Remodelling a nanobody against hemolysin activation protein

A tryptophan sits in a helix near the C-terminus of the target, a hemolysin activation protein from Enterobacterales (possibly just one domain of it). Its broad indole ring offers a binder a nonpolar surface in a stretch that also carries basic side chains.

Target sequence: MKTKQQWLFQLRKCGTLATLETVAERIEKRLTAEERPTFWLATDHRRAEITMKKLYDTVPANVWRYVK

Starting nanobody: EVQLQASGGGLVQAGGSLRLSCAASGRTSIIKSMAWFRQAPGKEREFVTAIVWIGGSTSYTDSVKGRFTISRDNAKNTVYLEMNSLKPEDTAVYYCATGRLTASSALINEDNYNYWGQGTQVTVSS

Predicted starting complex, target first:
Amino acid sequence: MKTKQQWLFQLRKCGTLATLETVAERIEKRLTAEERPTFWLATDHRRAEITMKKLYDTVPANVWRYVK
Amino acid sequence: EVQLQASGGGLVQAGGSLRLSCAASGRTSIIKSMAWFRQAPGKEREFVTAIVWIGGSTSYTDSVKGRFTISRDNAKNTVYLEMNSLKPEDTAVYYCATGRLTASSALINEDNYNYWGQGTQVTVSS
């Protein structure tokens, strides 16, 4: 249904990790098992952006070691 | 928080098989991925395999492809590692770990895993 990029665009409204975790948890509960892996990738991407305080088109591989 | 208990290790001759288990307890709803890492004496801990909890995507380090199989039982919150055609080089303490990240480059990095089991020893004699 929604792509990773569509989810990411929506999640970019979240400016803190606390807000991201709250919003992502609410969205995830209403998603199907088919939809969740794509949503998780978008959430991971946004978590990396908030952590590094930088927007990415593609999160560099070396960034993931800083993401909780 | 999540607690992990790894089990199933032992002594086996080369060419043999073992099955490891890693049972999760606690706040298991936060688990998105689970992985196995191993550490041989005098070596750094290395990635072995990982599985994404929903959808079942798997990743394997090259040296175990075709020999090891990771699987999961979500009802029991348990991950299994079936190890076949074991070699002396597979001798190590095997650790299971769990985390929230599912991006493929994140799955292979031990720093991305939040909770770790105590490990189980696998010894392969020649």

The structures here were modelled, not measured, so every effect on binding is a prediction. Numbering runs sequentially along each chain and follows no antibody scheme. Each mutant was made from, and compared with, the best design up to that point, called the working design. At first this was the starting nanobody, which could not be placed on the target with confidence.

The CDR3 replacement p.Asp111Lys came out level in the prediction. It reversed a charge, but neither version had a reliable binding mode, so there were no contacts to interpret. Asp111 stayed.

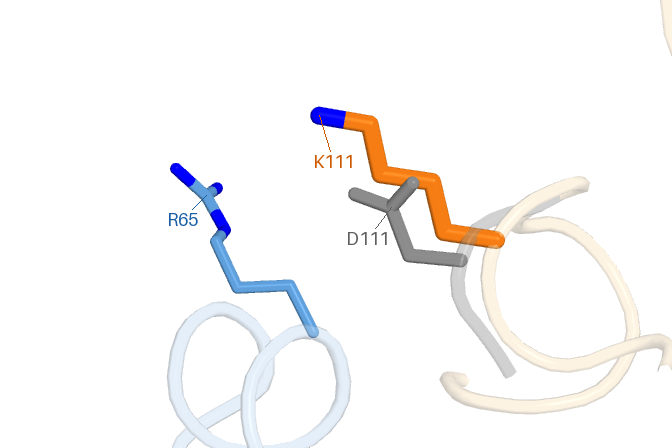
Close-up of p.Asp111Lys with target Arg65, showing the old side chain in gray, the new one in orange and the target in blue. Each close-up shows one of several predicted models, with close polar atoms joined by dashes; some don't hold up in repeat predictions, and the text doesn't count them.

With p.Lys32Trp, in CDR1, the nanobody came out behind in the prediction. A flexible cation had become a bulky aromatic, but the placement remained uncertain and gave no structural explanation. Lys32 was retained.

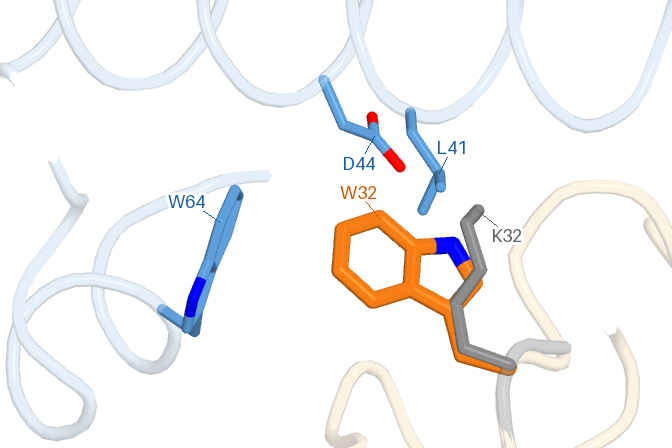
The p.Lys32Trp replacement with target Leu41, Asp44 and Trp64, the old binder laid onto the new pose.

Back in CDR3, p.Asn114Leu made no real difference to the prediction. Exchanging an amide for a hydrophobic side chain left the binding mode unresolved, and the change was dropped.

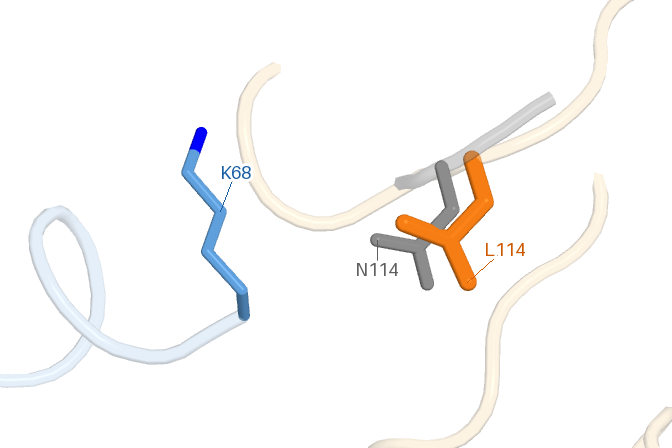
The p.Asn114Leu replacement with target Lys68.

The CDR3 mutant p.Ala103Gln came out ahead in the prediction and became the working design. The nanobody now had a credible position, with the backbone of Gln103 hydrogen-bonded to the target's Asp44 and the residue resting against the target's Trp64. Alanine has the same backbone, so the longer side chain probably helped by supplying surface that settled the loop there.

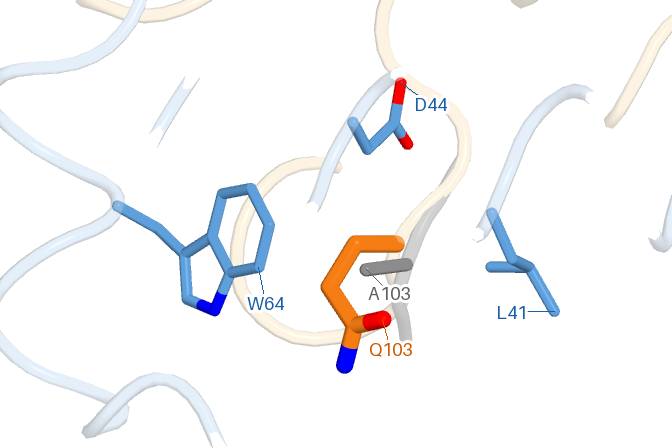
The p.Ala103Gln replacement with target Leu41, Asp44 and Trp64.

Also in CDR3, p.Asn112Ser came out far ahead in the prediction and was carried forward. Asparagine had only grazed the target's Trp64, Arg65 and Val67, whereas serine hydrogen-bonded to the backbone of Trp64. Its shorter side chain may have let the loop sit closer, since the binder's Leu101, Gln103 and Ser105 gained packing against the target's Lys68, Asp44 and Ala61, respectively.

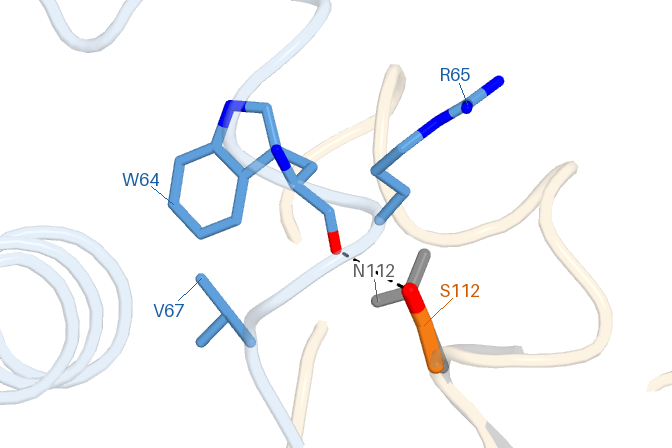
The p.Asn112Ser replacement with target Trp64, Arg65 and Val67.

For p.Ser105Ile, in the same loop, the prediction put the mutant far behind, and it was discarded. Both side chains lay against the target's Ala61 and Trp64. Isoleucine would seem a natural partner for that nonpolar pair, and the contacts did not account for the loss.

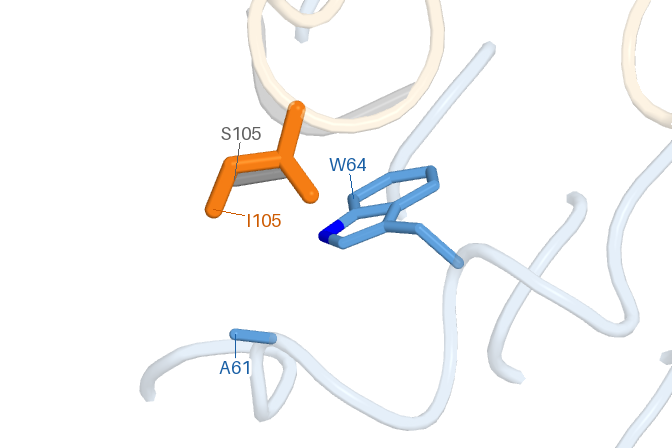
The p.Ser105Ile replacement with target Ala61 and Trp64.

The CDR3 combination p.Thr102Ala/p.Ser104Ile/p.Ser105Ile/p.Asp111Glu came out ahead in the prediction and became the working design. Ala102 gave up threonine's side-chain hydrogen bond to the target's Asp44, but kept the backbone bond and the packing on target Trp40. Position 104 still had no lasting contact, 105 still lay on Ala61 and Trp64, and 111 still skimmed the target's C-terminal end. The binder's Leu101 shifted from target Lys68 to Arg47, and its Ile54 left target Ala33. No single replacement could be credited, although the cost of Ile105 apparently depended on its neighbours or was outweighed by them.

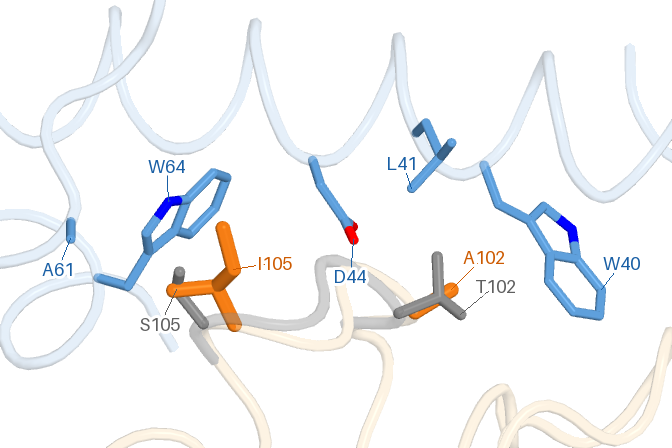
The p.Thr102Ala and p.Ser105Ile replacements with target Trp40, Asp44, Ala61 and Trp64.

Pairing a CDR2 change with one in CDR3, p.Val52Ser/p.Arg100Tyr came out ahead in the prediction, and both were kept. Val52 had brushed the target's Trp40, while serine made no steady contact. Arg100 had formed a salt bridge with target Glu21 and a hydrogen bond to the Lys68 backbone, but lay close to the like charge of Arg47. Tyrosine simply packed on Arg47, trading those attractions away along with the likely repulsion. Elsewhere, the binder's Ile54 gained target Leu41, Leu101 moved from Arg47 to Trp64, and Ala102 left Trp40. This mutant alone could not separate the two replacements.

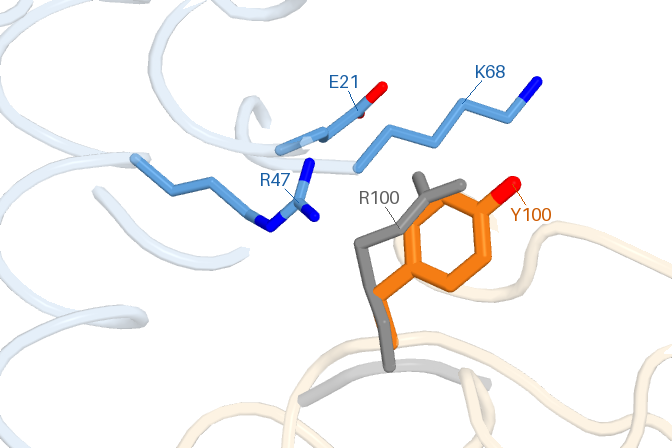
The p.Arg100Tyr replacement with target Glu21, Arg47 and Lys68.

The prediction placed p.Tyr100Arg/p.Gln103Pro/p.Ile105Ser/p.Glu111Asp far behind, and none of it was kept. Arg100 recovered its salt bridge to target Glu21, again beside Arg47, and the backbone of Asp111 bonded to target Lys68. However, Pro103, which has no amide hydrogen to donate, lost the backbone bond to Asp44 as well as the packing on Leu41. Ser105 retained only a glancing contact with Trp64, and the binder's Ser112 lost its bond to the backbone of target Val67. Proline was a plausible culprit, though it was not tested alone.

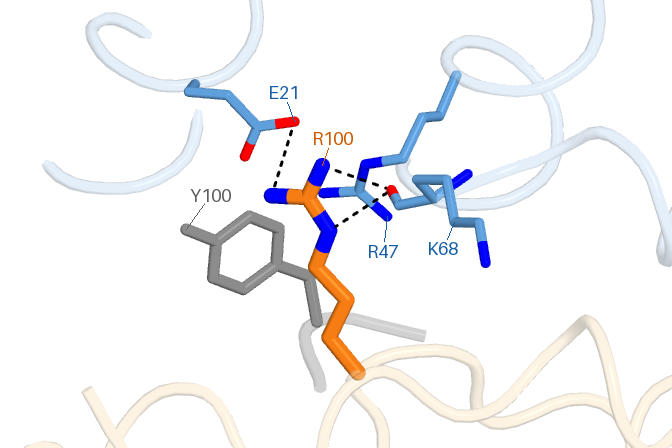
The p.Tyr100Arg replacement with target Glu21, Arg47 and Lys68.

The aromatic pair p.Gln103Tyr/p.Ala106Trp came out far behind in the prediction and was set aside. Tyr103 kept the backbone bond to target Asp44 and the contact with Leu41, but no longer packed on Asp44 or Trp64. Where Ala106 had touched Trp64, tryptophan covered Ala61 too. The binder's Ile105 lost both of those partners and its Asn109 lost target Arg65, suggesting that the large rings crowded out their neighbours.

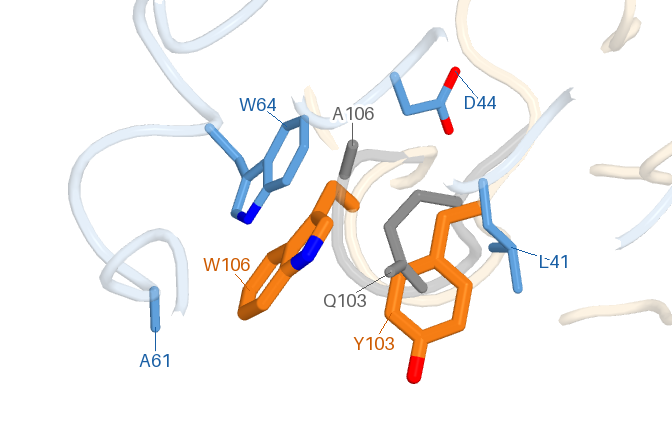
The p.Gln103Tyr and p.Ala106Trp replacements with target Leu41, Asp44, Ala61 and Trp64.

On its own, p.Tyr100Arg came out about even in the prediction, so tyrosine stayed. Arginine regained the salt bridge to target Glu21 and packing on Lys68, but again faced the positive Arg47, and the binder's Leu101 slipped off target Trp64. These effects may have cancelled. The result also suggested that Ser52 had contributed to the earlier gain, and that Arg100 was not the main problem in the proline-containing mutant.

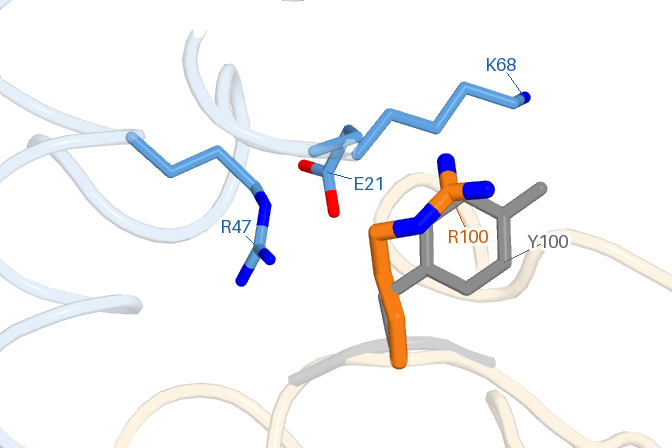
The single p.Tyr100Arg replacement with target Glu21, Arg47 and Lys68.

Spanning all three CDRs, p.Arg27Tyr/p.Lys32Arg/p.Ile54Leu/p.Tyr113Gln fell far behind in the prediction and was rejected. The mutant had no dependable placement. In the working design, Arg27 and Lys32 formed salt bridges with the target's Glu25 and Glu28, respectively, Ile54 lay against target Pro37, Trp40 and Leu41, and Tyr113 just reached target Lys68. Tyrosine at 27 could not supply the positive charge, which may have mattered, but the blame could not be apportioned.

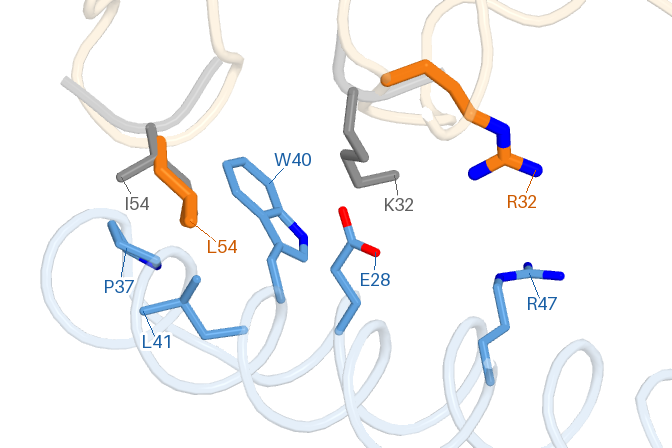
The p.Ile54Leu and p.Lys32Arg replacements with target Glu28, Pro37, Trp40 and Leu41, the variant laid onto the earlier design's pose.

With p.Ile54Val/p.Tyr100Gln, the prediction was essentially unchanged, and so the working design stood. The shorter valine kept the target's Pro37 and Leu41 but lost Trp40. Gln100 still packed on target Arg47 and added hydrogen bonds to it and to the Lys68 backbone. Either both changes were mild, or the polar gains offset the lost packing.

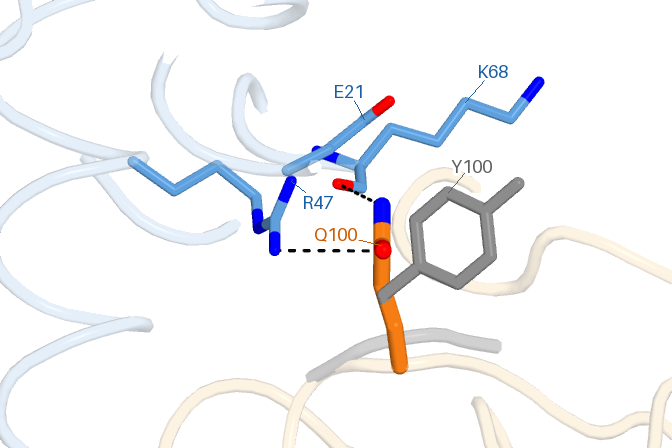
The p.Tyr100Gln replacement with target Glu21, Arg47 and Lys68.

The single CDR3 replacement p.Leu101Ala came out far behind in the prediction and was not kept. Leucine had packed against the target's Asp44, Trp64 and Val67, whereas alanine only skimmed Asp44 and Arg47. The binder's Ser112 lost its bonds to the Trp64 and Val67 backbone, and Tyr100 moved from target Arg47 to Glu21. New packing of binder Ile30 on Glu25 and Ala102 on Trp40 did not compensate. Leucine appeared to hold the surrounding loop in place.

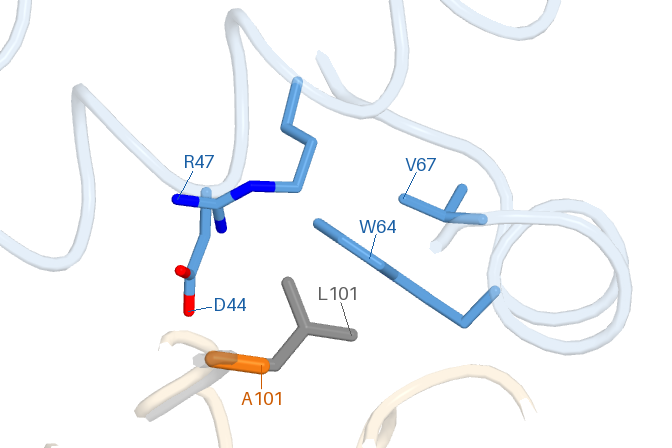
The p.Leu101Ala replacement with target Asp44, Arg47, Trp64 and Val67.

At the same position, p.Leu101Lys came out far behind in the prediction, leaving leucine in place. Lysine reached the target's Asp44, Val67 and Lys68 and hydrogen-bonded to the Lys68 backbone, but missed Trp64. Again the binder's Ala102 gained Trp40, Tyr100 left Arg47, and Ser112 lost its hydrogen bonds. Length alone was therefore insufficient, and the pocket probably needed leucine's branched, nonpolar end.

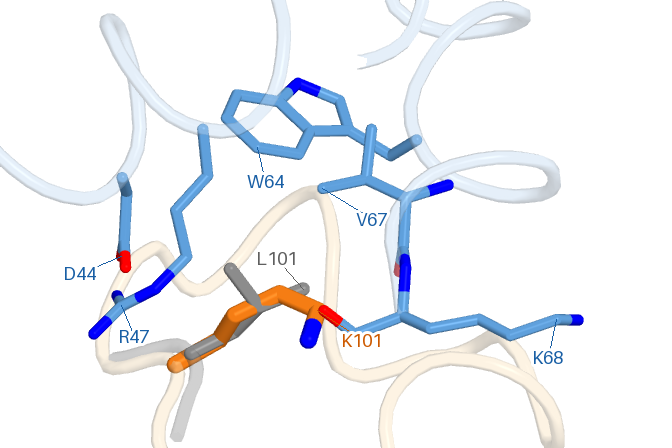
The p.Leu101Lys replacement with target Asp44, Trp64, Val67 and Lys68.

The mutant p.Lys32Arg/p.Gln103Asn/p.Asn109Tyr/p.Glu111Asp came out neither ahead nor behind in the prediction and was not adopted. Arg32 preserved lysine's salt bridge to target Glu28 and its packing on Trp40. Asn103 kept Leu41 and the backbone bond to Asp44 but lost the packing on Asp44 and Trp64. Tyr109 added Trp64 to asparagine's contact with target Arg65, perhaps making up the difference, while position 111 remained peripheral.

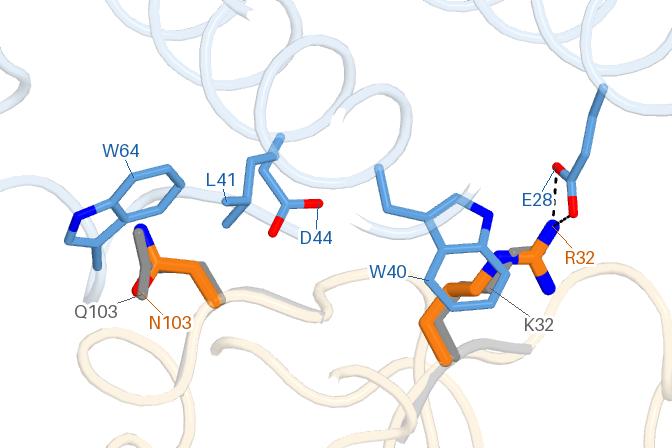
The p.Gln103Asn and p.Lys32Arg replacements with target Glu28, Trp40, Leu41, Asp44 and Trp64.

For p.Lys32Tyr/p.Trp53Phe/p.Ile54Ser/p.Gln103Ile, the prediction was far behind the working design, which was retained. The nanobody could no longer be positioned reliably. Lys32, Trp53 and Ile54 had all lain against the target's Trp40, and Gln103 had spanned Leu41, Asp44 and Trp64. Removing the charge that paired with target Glu28 while shrinking the CDR2 side chains may have undone that side of the interface, though no replacement was isolated.

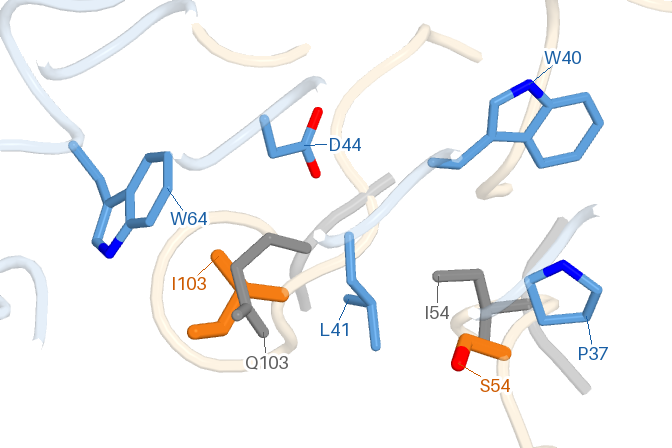
The p.Gln103Ile and p.Ile54Ser replacements with target Pro37, Trp40, Leu41, Asp44 and Trp64.

In CDR3, p.Asn109Arg/p.Glu111Pro/p.Ser112Gly/p.Tyr113Phe came out far behind in the prediction and was discarded. Arg109 still packed on the target's Arg65 but brought a like charge beside it. Gly112, lacking a hydroxyl, lost the bonds to the backbone of target Trp64 and Val67. Pro111 remained marginal, Phe113 lost tyrosine's faint contact with target Lys68, and the binder's Leu101 came off Trp64. Repulsion and lost hydrogen bonds could both have contributed.

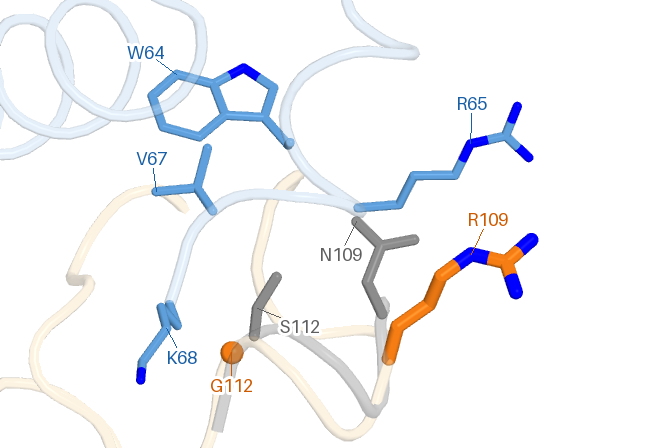
The p.Ser112Gly and p.Asn109Arg replacements with target Trp64, Arg65, Val67 and Lys68.

The best design overall carried p.Val52Ser/p.Arg100Tyr/p.Thr102Ala/p.Ala103Gln/p.Ser104Ile/p.Ser105Ile/p.Asp111Glu/p.Asn112Ser. It came out far ahead of the starting nanobody in the prediction, with a confidently modelled interface.

Final sequence: EVQLQASGGGLVQAGGSLRLSCAASGRTSIIKSMAWFRQAPGKEREFVTAISWIGGSTSYTDSVKGRFTISRDNAKNTVYLEMNSLKPEDTAVYYCATGYLAQIIALINEESYNYWGQGTQVTVSS

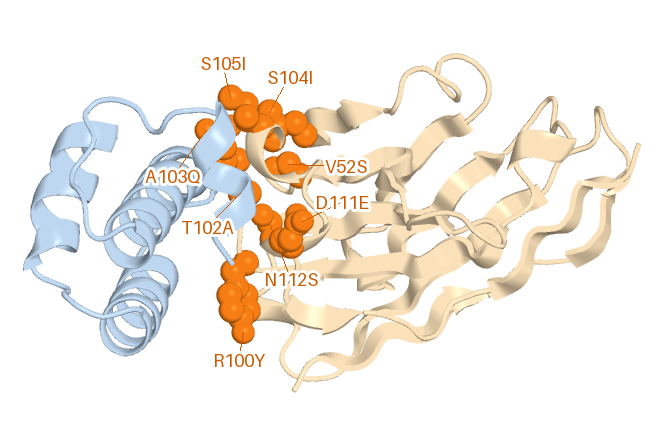
The whole final complex, with the target pale blue, the binder pale orange and side chains that differ from the start as orange spheres.

The predictions favored a CDR3 fitted around the target's Trp64 and Asp44. The clearest preferences were for leucine at binder position 101, against Asp44, Trp64 and Val67, and for serine at 112, bonding to the target backbone. The binder's backbone at 102 and 103 engaged Asp44, with glutamine favored at 103 and asparagine tolerated in combination. Ile105 and Ala106 completed the cover of Trp64, although isoleucine succeeded only alongside other changes. Position 100, beside target Arg47, accommodated tyrosine, arginine or, with Val54, glutamine.

Beyond CDR3, the favored design set positive side chains at 27 and 32 against the target's Glu25 and Glu28, and nonpolar ones at 53 and 54 on the patch formed by Pro37, Trp40 and Leu41. The predictions argued most directly against a small or charged residue at 101. On the weaker evidence of combined replacements, they also disfavored proline at 103, large rings at 103 and 106 together, glycine at 112, a cation beside target Arg65, and loss of the CDR1 charges.